The target was a bacterial protein containing an ArsR-type helix-turn-helix domain. Its binding site combined a largely helical surface with a neighbouring strand and loops, and the binder was an antibody Fv.

Target sequence: MRLLADPTRIKILWALLQCETSVACLAGVVGAAPAAVSQHLGKLRLAGLVESRRVGSYIYYTAESPRVRALLAEALNQSQFIQQVAGRQS

Starting design: VH: EVQLVQSGAEVKKPGESLKISCKGSGYTSTIDIIGWVRQMPGKGLEWMGIIFLTINITRYSPSFQGQVTISADKSITTAYLQWSSLKASDTAMYYCARSGSNMIYDYWGQGTLVTVSS VL: DIVMTQTPLSSPVTLGQPASISCRSSQSLLDDDGHTHLSWLQQRPGQPPRLLIYDVSNRESGVPDRFSGSGAGTDFTLKISRVEAEDVGVYYCMQNYNGLGTFGGGTKVEIK

Computed backbone of the complex, before any changes:
Amino acid sequence: MRLLADPTRIKILWALLQCETSVACLAGVVGAAPAAVSQHLGKLRLAGLVESRRVGSYIYYTAESPRVRALLAEALNQSQFIQQVAGRQS
Amino acid sequence: EVQLVQSGAEVKKPGESLKISCKGSGYTSTIDIIGWVRQMPGKGLEWMGIIFLTINITRYSPSFQGQVTISADKSITTAYLQWSSLKASDTAMYYCARSGSNMIYDYWGQGTLVTVSS
Amino acid sequence: DIVMTQTPLSSPVTLGQPASISCRSSQSLLDDDGHTHLSWLQQRPGQPPRLLIYDVSNRESGVPDRFSGSGAGTDFTLKISRVEAEDVGVYYCMQNYNGLGTFGGGTKVEIK
Repeated sequence: MRLLADPTRIKILWALLQCETSVACLAGVVGAAPAAVSQHLGKLRLAGLVESRRVGSYIYYTAESPRVRALLAEALNQSQFIQQVAGRQS
Repeated sequence: EVQLVQSGAEVKKPGESLKISCKGSGYTSTIDIIGWVRQMPGKGLEWMGIIFLTINITRYSPSFQGQVTISADKSITTAYLQWSSLKASDTAMYYCARSGSNMIYDYWGQGTLVTVSS
Repeated sequence: DIVMTQTPLSSPVTLGQPASISCRSSQSLLDDDGHTHLSWLQQRPGQPPRLLIYDVSNRESGVPDRFSGSGAGTDFTLKISRVEAEDVGVYYCMQNYNGLGTFGGGTKVEIK
């Protein structure tokens, strides 16, 4: 759950569940500098959530789909609970 | 092969709405990005924004945020550029451009001329 | 936003002579994978833009070898070794370092 405290990492993981892609494309998706995206990917890779492979001069990332789906499902449940509590105020 | 076909030229009056399209064909890659570019008469090129078709995320250049809407219909590989209320200063040529996941815009549409005059 | 500055604004050139176009970015365009997100586009009169060069120096398929790109850091150059009549048009440098692109102001190449 601490890995998903950062909204940028959620966007990265969600994008990688859709398709394999590069740091450049992910930087575009999240609106951050490539270096910041690479730091997130480093943490995600150490956690076993993403893998990389080299294709020519480019490096592509993929999600470890079962673990990523489970992690995002847990984060979604927490978000729905928070919204449910906040909804009482509206 | 990749092709981008844009909708035809438009002649409009100030205050009218407009939605123009960019239909792609010949690609089924992992991520396809469509960018919209404006060229005012006799002027250079300006990025307006981009849409990531596969994941339906849109990013706007700051000067175009809130001025236009970029959208897509992934089922027909089509991106749209839309105005709710046109101004005479919207008179321009509008291009779409495509990139794959390497962020290289290697294909460009033929352009859509939009003329807004009273 | 990353500002792209092109010089010259106009480059009248005698047929068969070289042309050189400069582009400067307001920050480095180099990513962690070693790619520099700088492209060159050609727009012939009445036509849409066409990609010539990507990643500073890589020619797109079908682009003649008289076009070459070079540069590093924030300074980039497009060269045409021998200008031909078909090379008339406006040339733009472009960056898309973090997904949102910006263009240089353009350089008009014309035959004098």

Residues are numbered sequentially along each chain, and those of the binder are prefixed VH or VL. At the start, VH lay mainly over the target's Trp14 to Gly31, while VL reached Pro34 to Ser38 and Ser57 to Ile59. Nothing was measured in the laboratory: all structures and outcomes were computed predictions. Each trial mutated the best design so far, the incumbent, and was compared with it.

## Trial 1: VH T30W

VH T30W, in CDR-H1, was predicted to impair binding severely. The threonine had only grazed the target's Cys19 and Glu20, and the variant could not be placed reliably. There may have been too little room for an indole beside this loop.

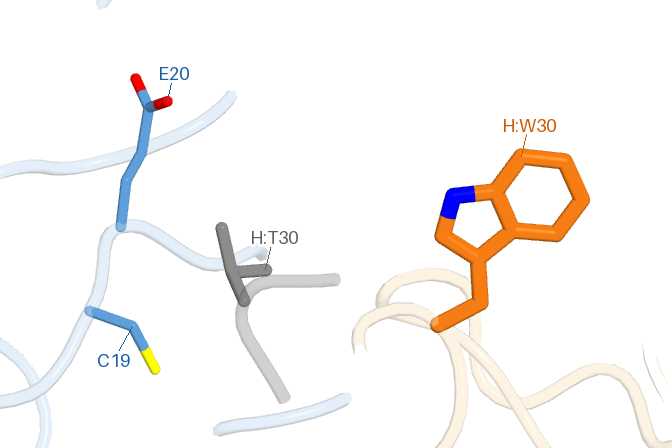
VH T30W overlaid on the earlier pose, with the old side chain in gray, the new one in orange and target Cys19 and Glu20 in blue. Dashes in these pictures mark polar contacts in a single prediction; the description keeps to bonds found in a majority of the models.

## Trial 2: VH R59Y

VH R59Y, in CDR-H2, gave a far poorer predicted binder. The arginine had hydrogen-bonded to the backbone of target Gly28 and rested against Gly31, whereas tyrosine yielded no dependable complex. A rigid ring probably could not reproduce the reach of arginine's flexible hydrogen-bond donor.

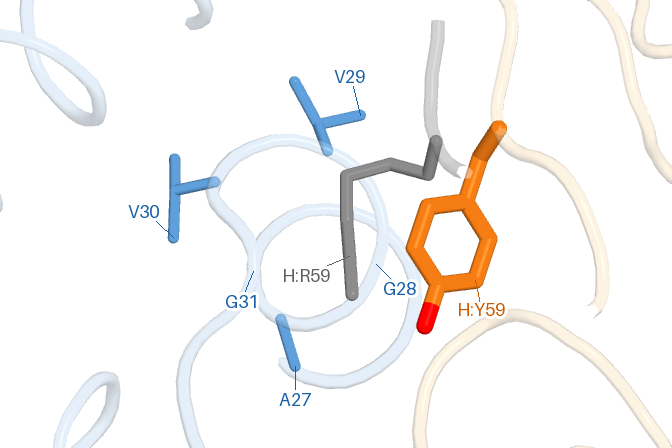
VH R59Y beside target Ala27 to Gly31.

## Trial 3: VL G99R

With VL G99R, in CDR-L3, the design was expected to be a much weaker binder. The glycine had just brushed target Gly28, and no trustworthy arrangement emerged with arginine. Either crowding or the loss of glycine's backbone freedom could have been responsible.

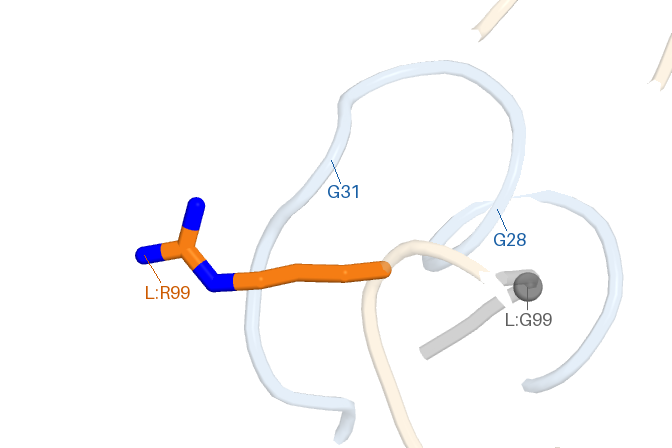
VL G99R overlaid on the earlier pose, near target Gly28 and Gly31.

## Trial 4: VH I55L

VH I55L, in CDR-H2, was predicted to improve binding and was carried forward. Isoleucine had contacted the target's Trp14, Gln18 and Val29; leucine kept the last two and exchanged Trp14 for Ala15. Elsewhere, VL Asp33 gained contact with target Val23. Moving the branch point one carbon outward presumably fitted the same hydrophobic volume better against these helices.

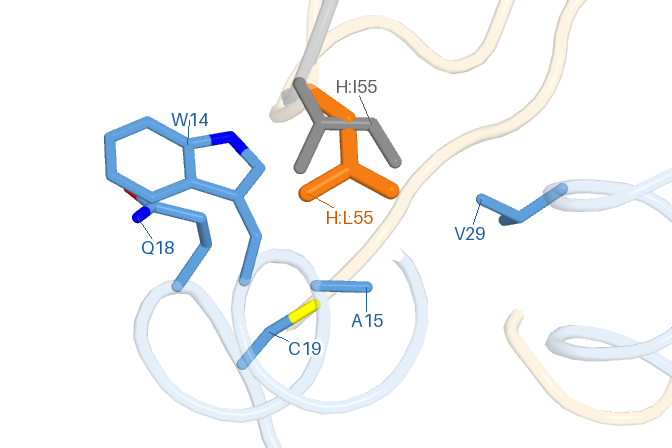
VH I55L among target Trp14, Ala15, Gln18, Cys19 and Val29.

## Trial 5: VH M103F

VH M103F, in CDR-H3, produced a poorer predicted binder. Both side chains lay against target Ala24 and Cys25, but the surrounding contacts changed. VH Ser101 lost its backbone hydrogen bond to target Ser22 and traded Thr21 for Cys25, while VH Arg59 parted from Gly31. A new hydrogen bond from VL His35 to target Ser57 did not compensate. The stiff ring may have displaced a loop that pliable methionine had allowed to settle.

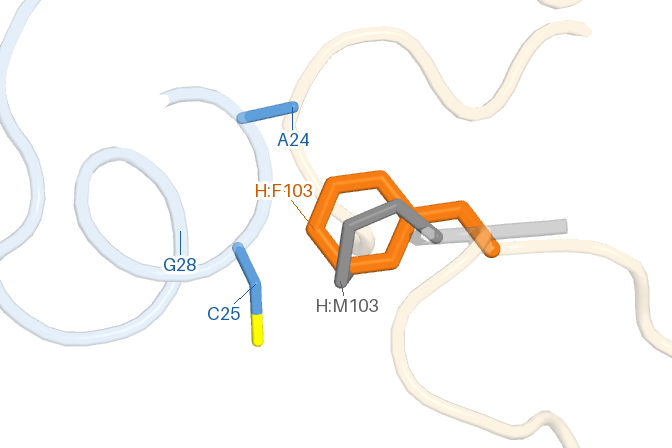
VH M103F near target Ala24, Cys25 and Gly28.

## Trial 6: VH S101P

The CDR-H3 variant VH S101P was expected to be a stronger binder and became the incumbent. Proline preserved serine's contact with target Thr21 and the backbone hydrogen bond to Ser22, and also reached Tyr60. VL Asp33 gained a hydrogen bond to target Tyr61, although VH Arg59, VL Asp31 and VL Asp32 lost touch with Gly31, Pro34 and Ala35, respectively. Proline plausibly steadied the loop while offering a nonpolar surface to the target's Tyr60.

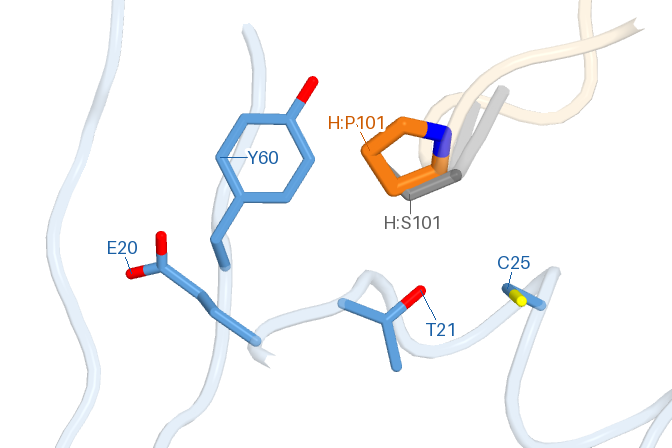
VH S101P with target Glu20, Thr21, Cys25 and Tyr60.

## Trial 7: VL D32W

VL D32W, in CDR-L1, was predicted to impair binding. Aspartate had touched target Ser38, and tryptophan added Ala35, but the adjacent VL Asp33 lost its hydrogen bond to Tyr61. The extra packing was apparently worth less than the polar interaction it disturbed.

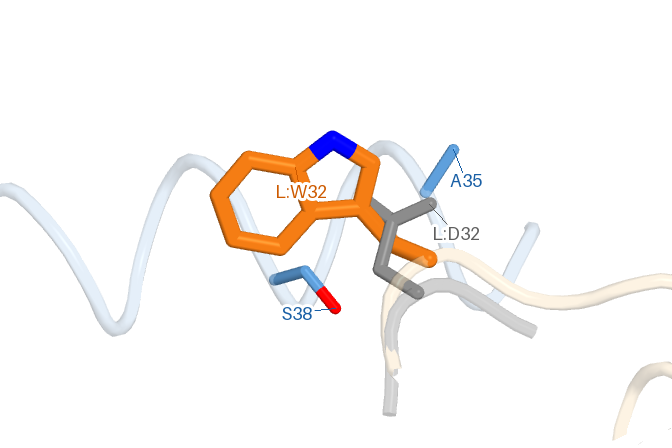
VL D32W beside target Ala35 and Ser38.

## Trial 8: VH I57F/VL H35N

The pair VH I57F/VL H35N gave a much poorer predicted binder, for which no reliable complex was obtained. VH Ile57 had made only marginal contact with target Val29, whereas VL His35 had hydrogen-bonded to the backbone of Ser57 and lain against Ser57 and Tyr58. The shorter asparagine might have lost this hold, or phenylalanine might have crowded CDR-H2; the two effects could not be separated.

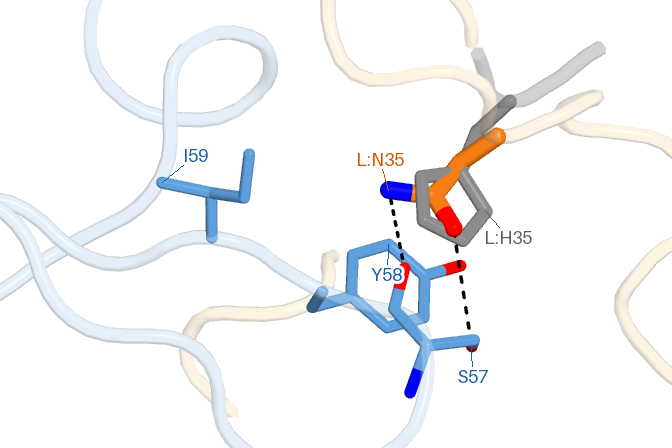
VL H35N near target Ser57, Tyr58 and Ile59.

## Trial 9: VH R59Y

Repeated on the current incumbent, VH R59Y was again predicted to impair binding greatly. Arginine here had hydrogen-bonded to the backbones of both target Gly28 and Val29, and the tyrosine variant once more had no credible placement. The same outcome in two backgrounds suggested that the position itself disfavoured the ring.

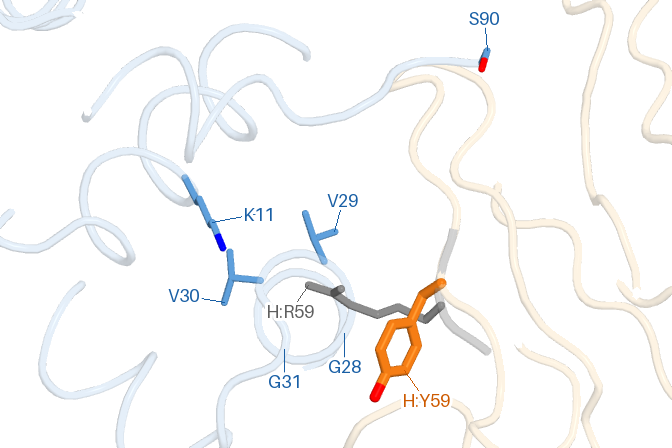
VH R59Y with target Lys11, Gly28 to Gly31 and Ser90.

## Trial 10: VH I31L/VL N98F

VH I31L/VL N98F left predicted binding essentially unchanged, and neither mutation was kept. In CDR-H1, leucine added target Cys25 to isoleucine's contact with Cys19. In CDR-L3, where asparagine had only skimmed the surface, phenylalanine met target Ala32, Ala33 and Pro34 and formed a main-chain hydrogen bond with Gly28. These additions brought no net benefit, which the contacts did not explain.

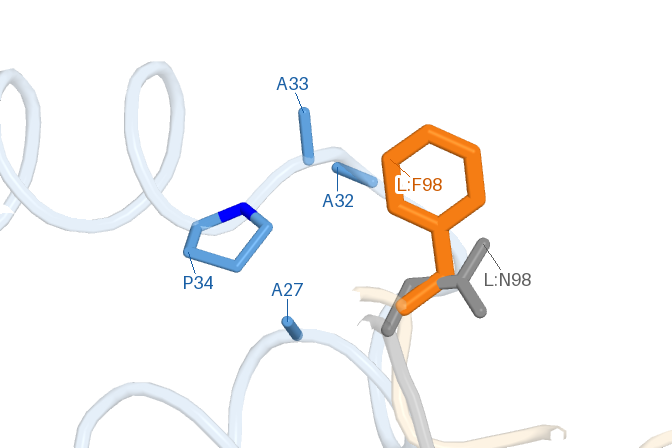
VL N98F beside target Ala27, Ala32, Ala33 and Pro34.

## Trial 11: VH T58I

With VH T58I, in CDR-H2, the design was expected to be a weaker binder. Threonine had lightly touched the target's terminal Gln89 and Ser90; isoleucine made no persistent contact, although VL Asp31 regained target Pro34. These small changes offered little explanation, and the hydroxyl may instead have mattered within the antibody.

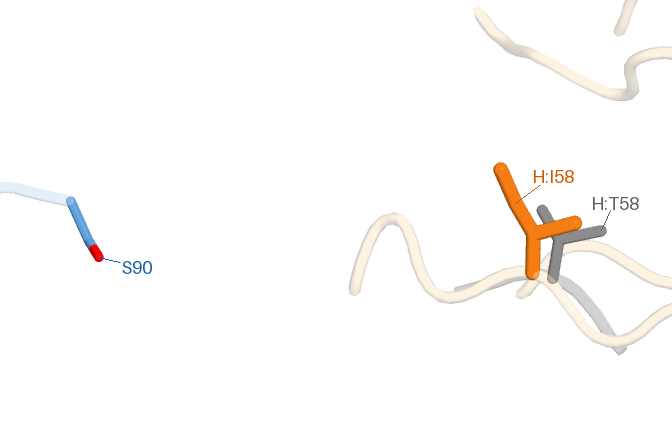
VH T58I with target Ser90.

## Trial 12: VH R59T/N102S

VH R59T/N102S was a far poorer predicted binder. Threonine retained the hydrogen bond to the target's Gly28 backbone but not that to Val29. In CDR-H3, serine contacted target Tyr58 as asparagine had, while VL Asp33 lost Val23. Removal of the arginine was a plausible cause, given the earlier trials at that position, but neither mutation was tested alone.

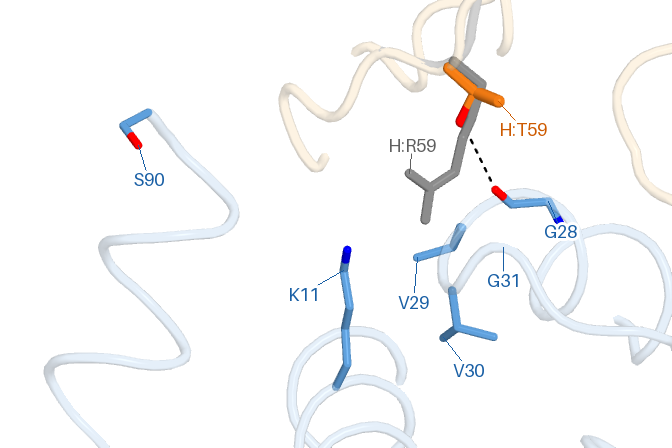
VH R59T with target Lys11, Gly28 to Gly31 and Ser90.

## Trial 13: VH I31M/I57V

VH I31M/I57V was predicted to improve binding, and both mutations were retained. Where VH Ile31 had reached only target Cys19, methionine spanned Cys19, Thr21 and Cys25. VH Val57 settled against target Trp14 and Val29, whereas isoleucine had scarcely met Val29. A flexible chain may have followed the surface more closely, and a smaller one may have let CDR-H2 approach, but the gain could be credited only to the pair.

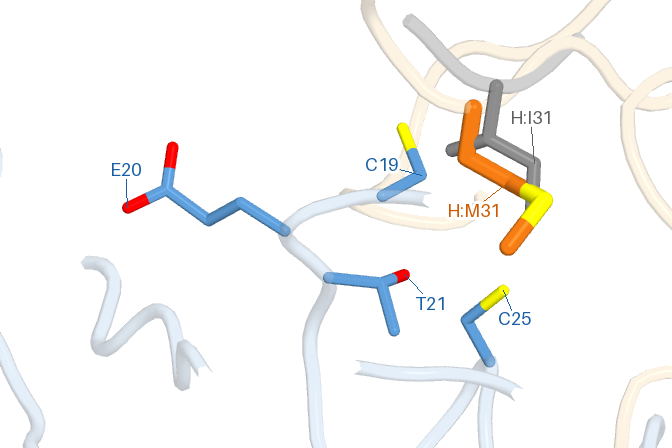
VH I31M among target Cys19, Glu20, Thr21 and Cys25.

## Trial 14: VL D31Y

VL D31Y, in CDR-L1, gave a comparable predicted binder, so the incumbent stood. Tyrosine kept aspartate's contact with target Val23 and added Ala24 and Pro34. However, VL Asp32 lost target Ser38, and VL Asp33 lost Val23 and Ile59, so gains and losses along the loop seemed to cancel.

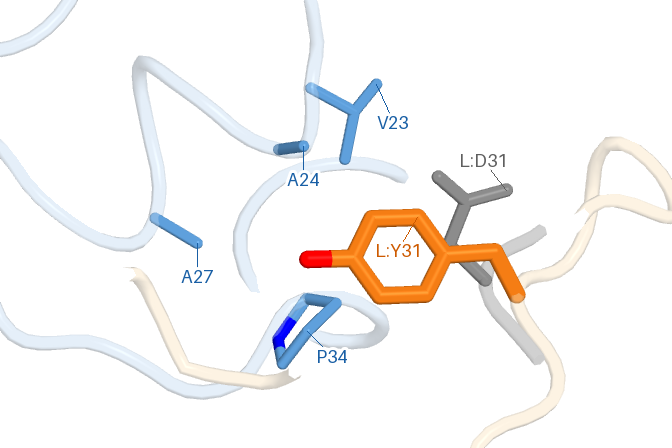
VL D31Y near target Val23, Ala24, Ala27 and Pro34.

## Trial 15: VL N98D

VL N98D, in CDR-L3, was predicted to have little effect on binding and was not adopted. Asparagine's main-chain hydrogen bond with target Gly28 gave way to a contact between aspartate and Pro34, and VL Asp31 lost target Val23. The position appeared to tolerate a negative charge.

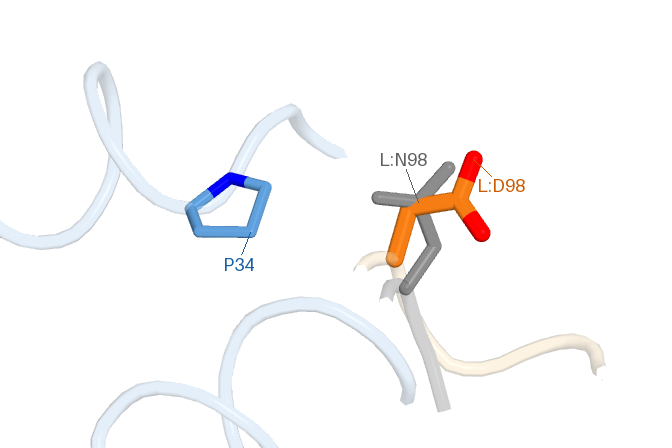
VL N98D beside target Pro34.

## The final design and the target's preferences

The best design was that of trial 13, carrying VH I31M/I55L/I57V/S101P with VL unchanged. It was expected to be a much stronger binder than the starting design, and its interface was modelled with confidence.

Final design: VH: EVQLVQSGAEVKKPGESLKISCKGSGYTSTMDIIGWVRQMPGKGLEWMGIIFLTLNVTRYSPSFQGQVTISADKSITTAYLQWSSLKASDTAMYYCARSGPNMIYDYWGQGTLVTVSS VL: DIVMTQTPLSSPVTLGQPASISCRSSQSLLDDDGHTHLSWLQQRPGQPPRLLIYDVSNRESGVPDRFSGSGAGTDFTLKISRVEAEDVGVYYCMQNYNGLGTFGGGTKVEIK

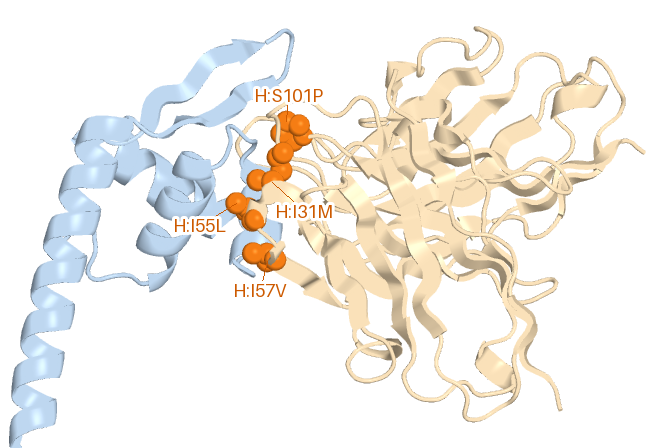
The final complex, with the target in pale blue, the binder in pale orange and the side chains that differ from the start as orange spheres.

The predictions favoured close nonpolar packing over the target's Trp14 to Val29, supplied by VH Phe52 and the moderately sized VH Met31, Leu55, Val57 and Met103. They also favoured proline at VH 101, against target Thr21 and Tyr60, with its backbone bonded to Thr21 and Ser22. Polar side chains completed the interface: VH Arg59 hydrogen-bonded to the target's Gly28 backbone, VL His35 to the Ser57 backbone, VL Asp55 to Tyr58 and VL Asp33 to Tyr61.

The changes to avoid, on these predictions, were the aromatic replacements tried at VH 30, 59 and 103 and VL 32, arginine at VL 99 and isoleucine at VH 58. VL 31 and 98 accepted other side chains without evident benefit. Overall, the predictions favoured modest adjustments of hydrophobic shape, with these hydrogen bonds preserved, over added bulk.